Mutational analysis of a nanobody designed against a WYL domain-containing protein

Target, a WYL domain-containing protein from Eubacteriales (possibly one domain of it): MVNYFLKASLERNQPITIIYMKDDEITERNIKVFEINNGNVKAFCFLRNQNRIFKIKNILSASFSQNGYKIAK

Starting nanobody (VHH): QVQLQESGGGLVQAGGSLRLSCAASGRTDSTYLYGWFRQAPGTEREFVAAIRVSGGRTYYADSVKGRFTISIDKAKNTVYLQMNSLKPEDTAVYYCAADVSRSYDHSRTYWGQGTQVTVSS

The site lay mainly on target strands, including Ile19, Met21, Glu25 to Arg29 and Leu60 to Ser63, with loop residues such as Asp24, Leu47, Arg48 and Gln66 alongside. The binder met it with all three CDR loops and part of its framework. All structures and binding effects described here were predicted by computation rather than measured. Numbering is sequential along each chain and follows no antibody scheme. Each variant was made from, and compared with, the best design so far, termed the reference.

Variant 1 combined Arg57His in CDR2 with Tyr104Arg, Arg108Lys and Thr109Ser in CDR3, and predicted binding rose relative to the start. Whereas Tyr104 had grazed target Arg29, Arg104 packed against target Leu47 and Arg48 and hydrogen-bonded to the latter through its backbone. Position 57 exchanged hydrogen bonds to target Thr17, Ser63 and Phe64 for one to Gln66. Lys108 remained marginal, and Ser109 preserved the bonds to target Glu25 and the Ile26 backbone. No mutation could be credited alone, and all four entered the reference.

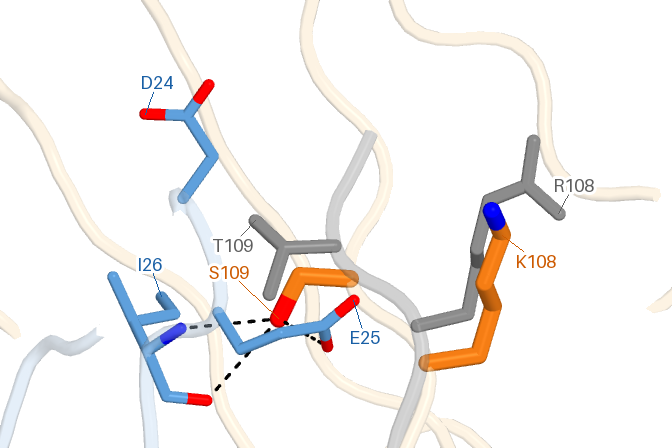
Thr109Ser and Arg108Lys near target Asp24, Glu25 and Ile26, with old side chains gray, new ones orange and target residues blue. Dashes in these pictures mark polar contacts in a single prediction; the text counts only contacts that most of the models share.

Variant 2 carried Ser107Trp in CDR3, which sharply lowered predicted affinity. The serine had lightly touched target Glu25, Thr27 and Arg29. Tryptophan packed against the first two, but binder Leu33 lost contact with target Glu28, suggesting that the bulky ring disturbed the neighboring fit.

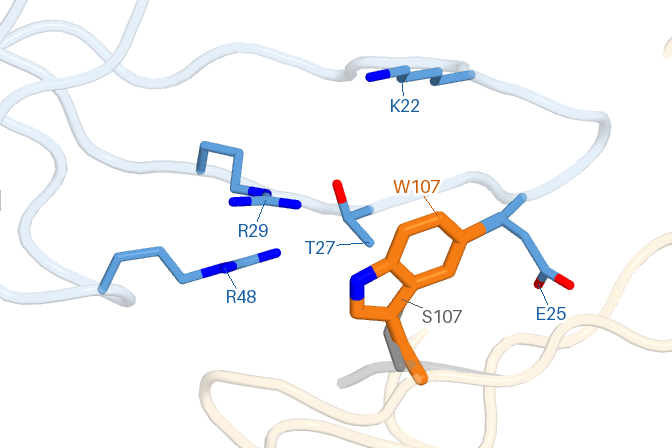
Ser107Trp beside target Glu25, Thr27 and Arg29.

Variant 3, with Asp99Asn and Ser107Phe in CDR3, was predicted to underperform the reference. Asn99 removed a negative charge close to target Glu25 and hydrogen-bonded to the target Ile26 backbone, while Phe107 rested on target Thr27 and Leu47. Against these apparent gains, binder Phe47 lost contact with target Ile19. The contacts did not clearly explain the decline, although bulk at 107 may again have been costly.

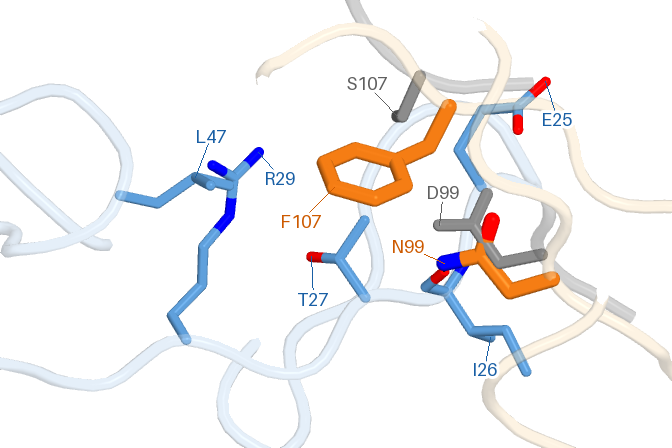
Asp99Asn and Ser107Phe with target Glu25, Ile26, Thr27 and Leu47.

In variant 4, Leu33Ile and Gly35Met in CDR1, with Ala98Leu and Ser109Lys in CDR3, strongly disfavored modelled binding. No reliable pose emerged. In the reference, Leu33 lay against target Ile19 and Ile26 to Glu28, and the small Gly35 and Ala98 just reached target Ile26. Crowding there, or loss of the Ser109 hydroxyl, could have been responsible.

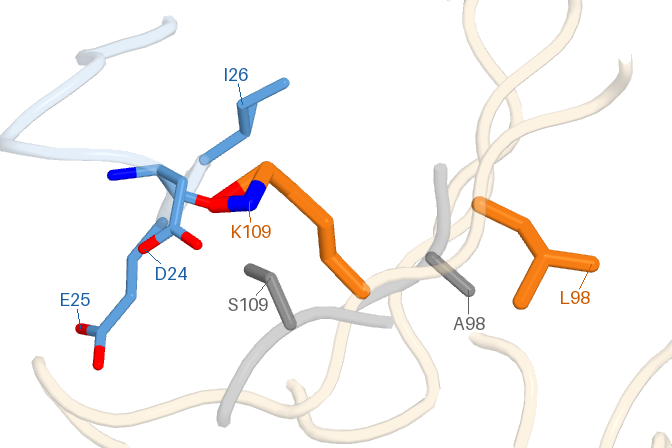
Ser109Lys and Ala98Leu with target Asp24, Glu25 and Ile26.

Variant 5 introduced Gly55Asp in CDR2, and computed binding moved upward. Glycine had made no stable contact, whereas aspartate hydrogen-bonded to target Gln66, whose amide is a suitable donor for a carboxylate. This bond plausibly outweighed the packing lost between binder Phe47 and target Ile19 and between binder Tyr59 and target Thr17. The variant became the reference.

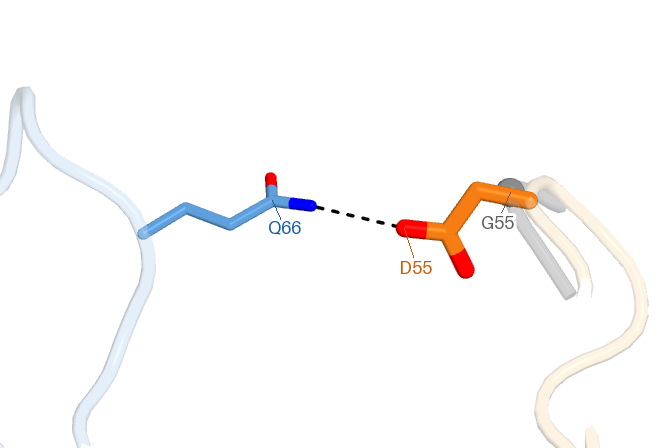
Gly55Asp beside target Gln66.

Variant 6 paired Ser107Ala with Ser109Asp in CDR3, which greatly reduced predicted affinity. The binder could not be placed with confidence. Ser107 had been peripheral, but Ser109 had hydrogen-bonded to target Glu25 and the Ile26 backbone. Repulsion between the new aspartate and that glutamate was a likely, though not isolated, cause.

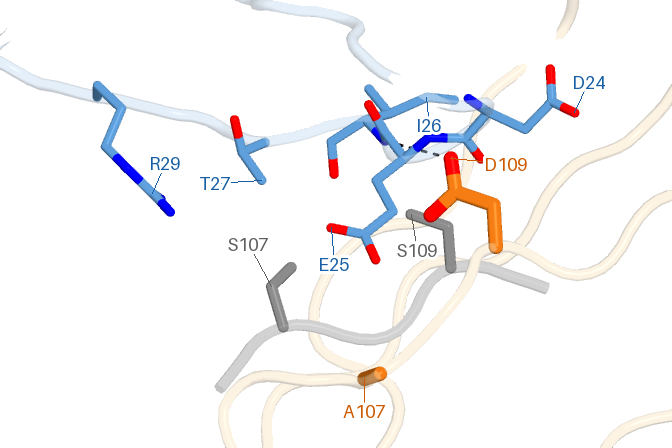
Ser109Asp and Ser107Ala with target Glu25, Ile26, Thr27 and Arg29.

Variant 7, bearing Leu33Tyr in CDR1, Tyr59Thr in CDR2, and Asp99Ser and Arg104Tyr in CDR3, fell far below the reference in predicted binding. Its pose was uncertain. Tyr59 had packed against target Ile19, Glu28 and Ser61 and hydrogen-bonded to that glutamate, a span probably too long for threonine. A ring at 33 may also have crowded the target strands, but the four effects could not be separated.

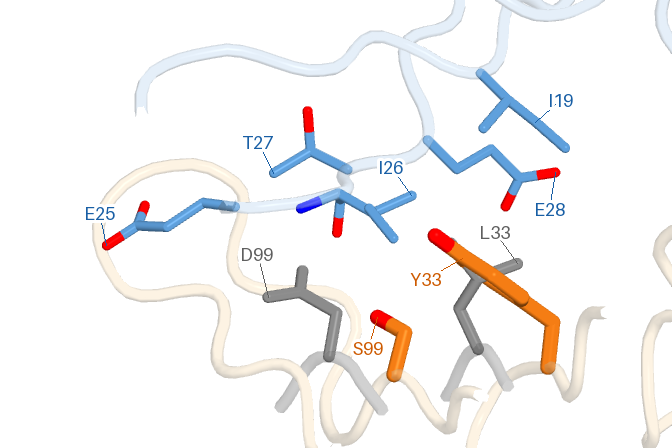
Leu33Tyr and Asp99Ser with target Ile19 and Glu25 to Glu28.

In variant 8, Tyr59Ala in CDR2 and Ser109Arg in CDR3 weighed heavily against predicted binding. No dependable complex was obtained. Alanine removed the ring that had covered target Ile19, and arginine replaced a compact hydrogen-bonding group beside target Glu25. Despite its complementary charge, it may have been too long for a position where the chains approached so closely.

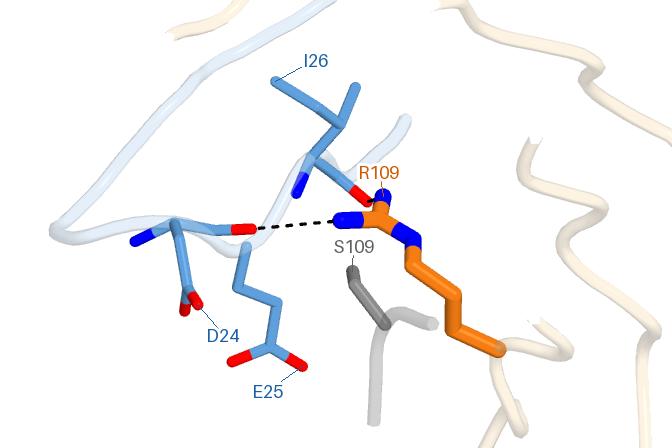
Ser109Arg with target Asp24, Glu25 and Ile26.

After Arg52Gly and Tyr59Arg in CDR2, modelled binding of variant 9 dropped steeply. Its placement was unresolved. Both original residues had engaged target Glu28, Arg52 through a salt bridge and Tyr59 through a hydrogen bond. An arginine at 59 apparently could not stand in for that pair.

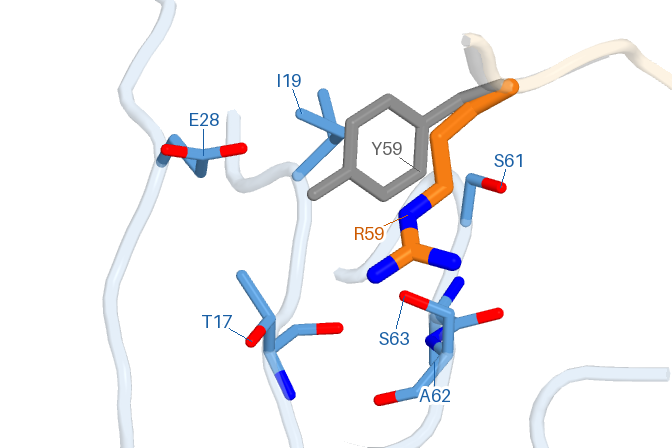
Tyr59Arg, laid onto the earlier design's pose, with target Ile19, Glu28 and Ser61.

Variant 10 carried Asp29Phe in CDR1 and Asp105Thr in CDR3, which together raised predicted affinity. Position 29 made no lasting target contact before or after. Asp105 had only brushed target Arg48, whereas Thr105 packed against both Leu47 and Arg48 of the target. Threonine's methyl group may suit the leucine and the aliphatic stem of the arginine, although an indirect contribution from Phe29 was not excluded. Both mutations were carried into the reference.

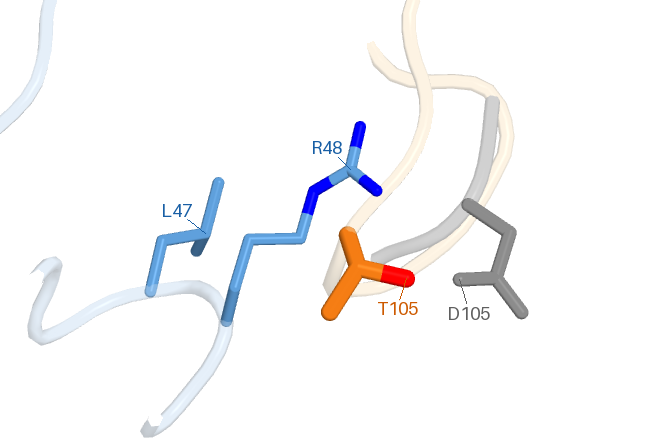
Asp105Thr beside target Leu47 and Arg48, with the old binder laid onto the new pose.

Variant 11, with Arg104Pro, His106Glu, Lys108His and Ser109Thr in CDR3, was predicted to bind much more weakly than the reference. In that reference, Arg104 hydrogen-bonded to the target Leu47 backbone and Lys108 formed a salt bridge with target Glu25. Proline lost the first interaction, and histidine reduced the second to a hydrogen bond. Glu106 made no steady contact, Thr109 kept the serine's bonds, and binder Thr105 left target Leu47. The CDR3 contacts thus appeared to loosen in several places.

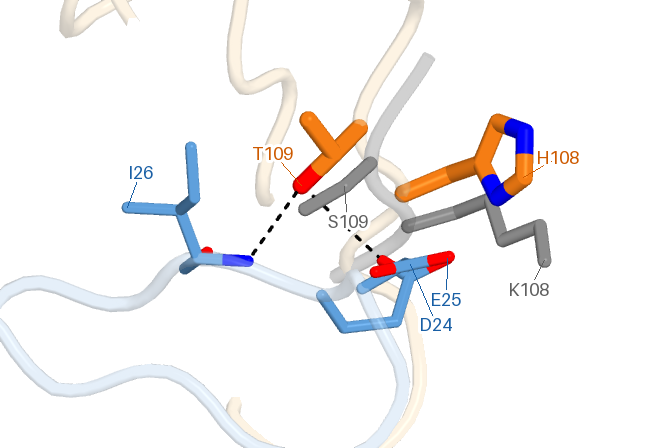
Ser109Thr and Lys108His near target Asp24, Glu25 and Ile26.

In variant 12, Arg52His in CDR2 and Arg104His in CDR3 strongly disfavored computed binding. His52 hydrogen-bonded to target Glu28 without the salt bridge, and His104 packed against target Leu47 and Arg48 without the backbone bond. The links from binder Asp55 to target Gln66 and from binder Lys108 to target Glu25 also disappeared. Histidine, shorter and mostly neutral, probably lacked the reach and charge of arginine.

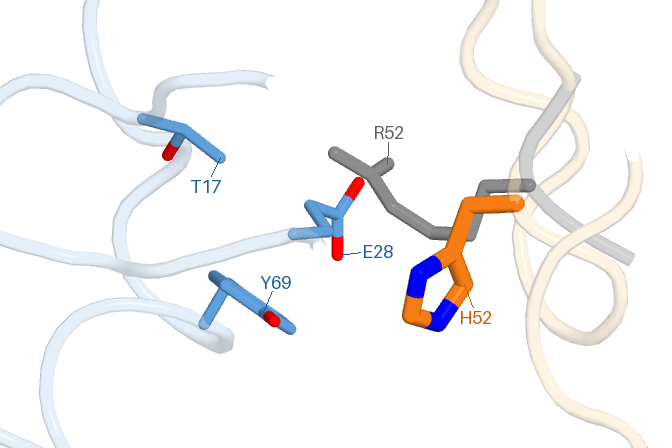
Arg52His with target Thr17, Glu28 and Tyr69.

With Asp55Tyr and Tyr59Ala in CDR2, predicted binding of variant 13 moved far downward. No trustworthy pose was found. The mutations removed the carboxylate bonded to target Gln66 and the phenol ring that lay against target Ile19, Glu28, Ser61 and Ala62. A tyrosine at 55 seemingly offered no compensation.

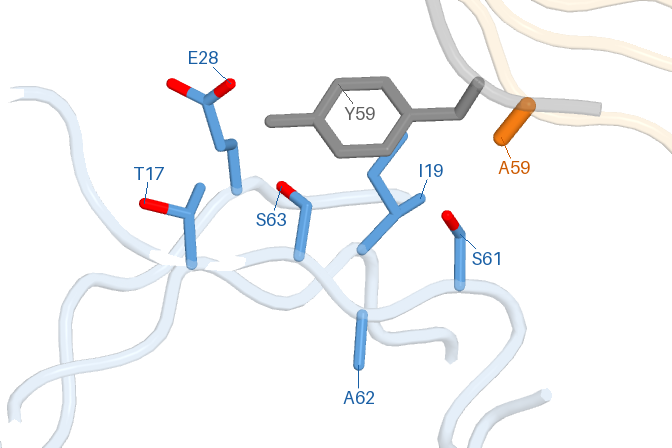
Tyr59Ala with target Ile19, Glu28, Ser61 and Ala62.

Variant 14 combined Tyr59Glu in CDR2 with Ala97Gly, Thr105Ile and His106Lys in CDR3, and the effect was a large loss of predicted affinity. The complex was poorly defined. Ala97 and His106 had scarcely met the target, while Thr105 had packed against target Leu47 and Arg48. Glu59 was the most plausible liability, since it would put a negative charge near target Glu28 and the nonpolar Ile19.

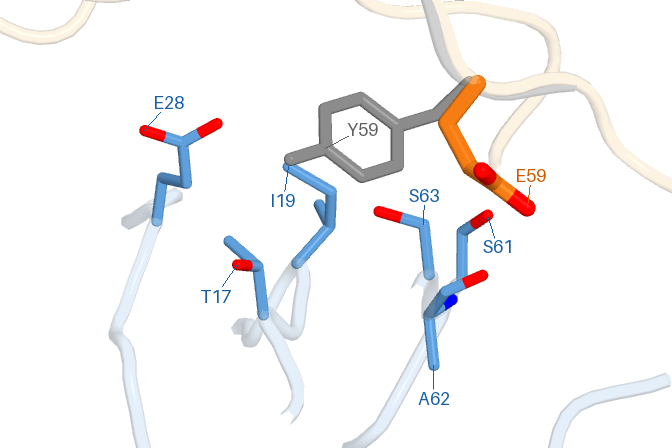
Tyr59Glu, laid onto the earlier design's pose, with target Ile19, Glu28 and Ser61.

Variant 15, with Arg52Pro in CDR2 and Ser109Thr in CDR3, trailed the reference in modelled binding. Pro52 still touched target Glu28 but could not form a salt bridge. Binder Asp55 lost target Gln66 and lay near the like-charged Glu28, whose backbone bond from binder Tyr32 also vanished. Thr109 retained the serine's bonds and added packing against target Ile26, so the cost more likely arose around position 52.

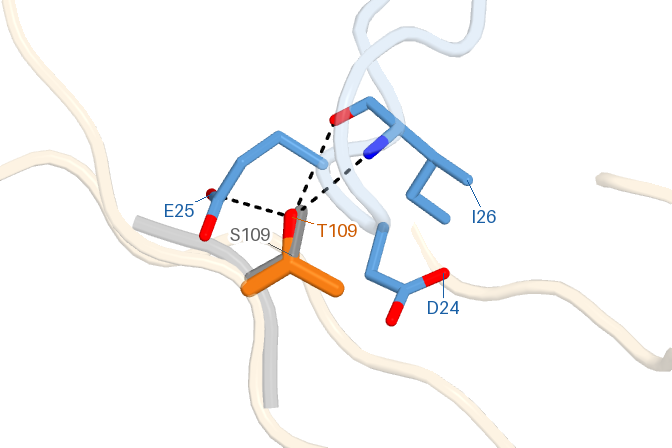
Ser109Thr beside target Asp24, Glu25 and Ile26.

In variant 16, Asp99Ile and Ser107Trp within CDR3 were highly unfavorable to predicted binding. The binder had no reliable placement. Asp99 had packed against target Ile26 despite lying near the acidic Glu25. Removing its charge did not rescue a design containing Trp107, which had already been costly alone.

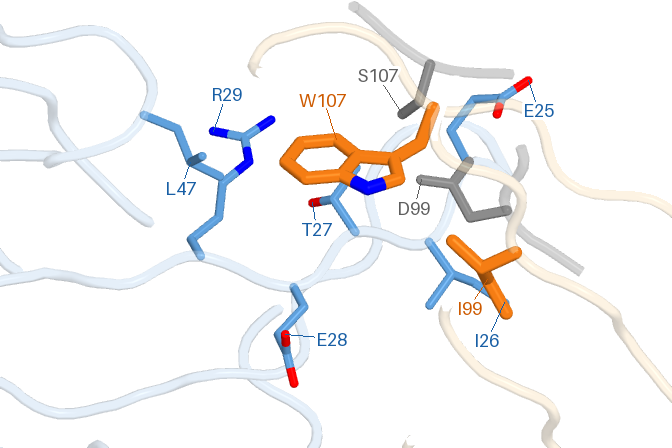
Ser107Trp and Asp99Ile with target Glu25 to Arg29 and Leu47.

Variant 17 carried Arg52Leu, Asp55Gly and Tyr59His in CDR2 and His106Tyr in CDR3, and computed binding fell sharply. Leu52 packed against target Glu28 without pairing with its charge, and Gly55 gave up target Gln66. His59 contacted target Thr17 and Ile19 but no longer Glu28, while Tyr106 found no stable partner. Binder Tyr32 also lost its bond to that glutamate's backbone, suggesting that packing could not replace the polar network there.

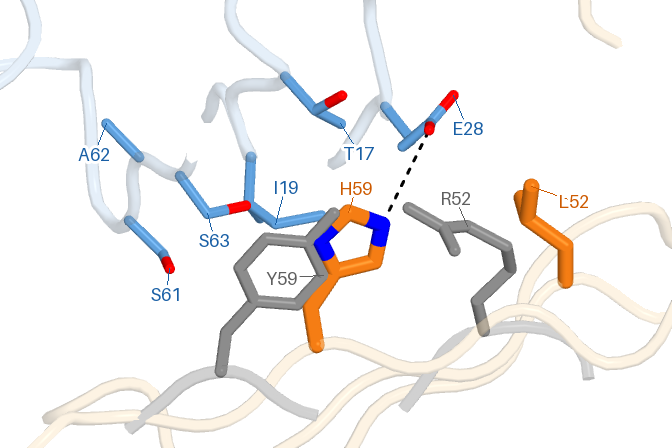
Tyr59His and Arg52Leu with target Thr17, Ile19 and Glu28.

Variant 18 paired Arg104Pro with Ser109Thr in CDR3, which greatly lowered predicted affinity. Proline forfeited the bond to the target Leu47 backbone, while Thr109 kept the serine's bonds. Elsewhere, binder Leu33 lost target Thr27 and Glu28, and binder Ala50 lost target Ile19. Variant 11 had shown similar losses, so a proline-constrained loop may have shifted the binder, although Thr109 was present in both.

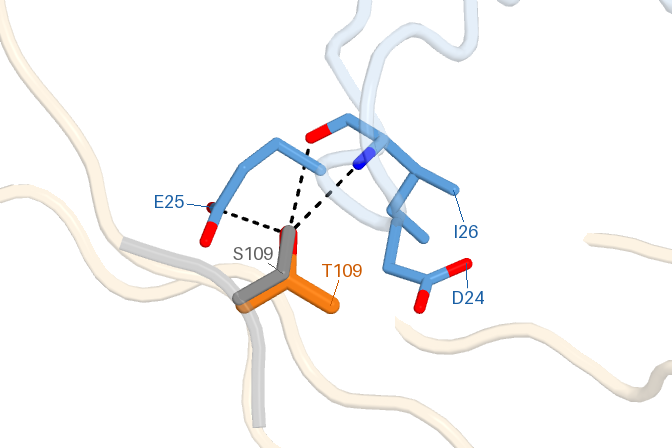
Ser109Thr near target Asp24, Glu25 and Ile26.

The best design overall was variant 10, which contained Asp29Phe, Gly55Asp, Arg57His, Tyr104Arg, Asp105Thr, Arg108Lys and Thr109Ser. It was predicted to bind far better than the start, and its interface was modelled with confidence.

Final nanobody: QVQLQESGGGLVQAGGSLRLSCAASGRTFSTYLYGWFRQAPGTEREFVAAIRVSDGHTYYADSVKGRFTISIDKAKNTVYLQMNSLKPEDTAVYYCAADVSRSRTHSKSYWGQGTQVTVSS

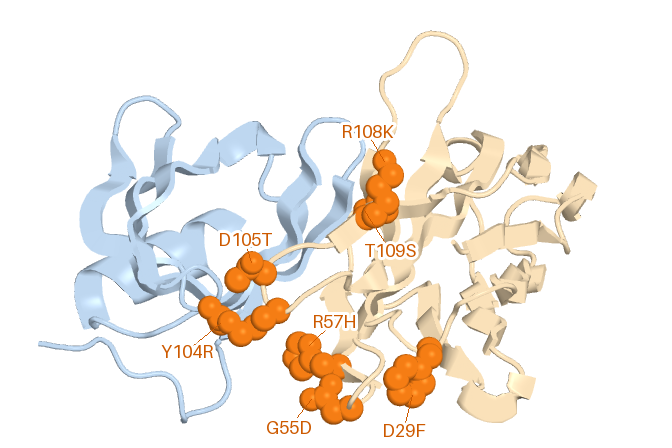
The final complex, with the target pale blue, the binder pale orange and side chains that differ from the start as orange spheres.

Taken together, the predictions favored a binder that supplied polar partners to the target's acidic residues while covering the nonpolar surface beside them. Target Glu28 was best served by a long positive side chain at binder position 52, an aromatic hydroxyl at 59 and a bond from Tyr32 to its backbone. Target Glu25 was matched by a small hydroxyl residue at 109 and lysine at 108, and target Asp24 by framework Arg45 and Trp111. Binder Leu33, Phe37, Phe47, Ala50, Tyr59 and Trp111 covered target Ile19, Met21, Ile26 and Leu60. At the target's loops, the predictions favored binder Asp55 facing Gln66, the only gain traced to a single mutation, and binder Arg104 and Thr105 facing Leu47 and Arg48.

The predictions disfavored large aromatic residues at binder position 107, charged residues at 109, proline at 104, and replacement of Arg52 or Tyr59. Apart from Ser107Trp, these liabilities were inferred from combined mutations. Added packing did not by itself ensure stronger predicted binding, particularly where established contacts were lost elsewhere.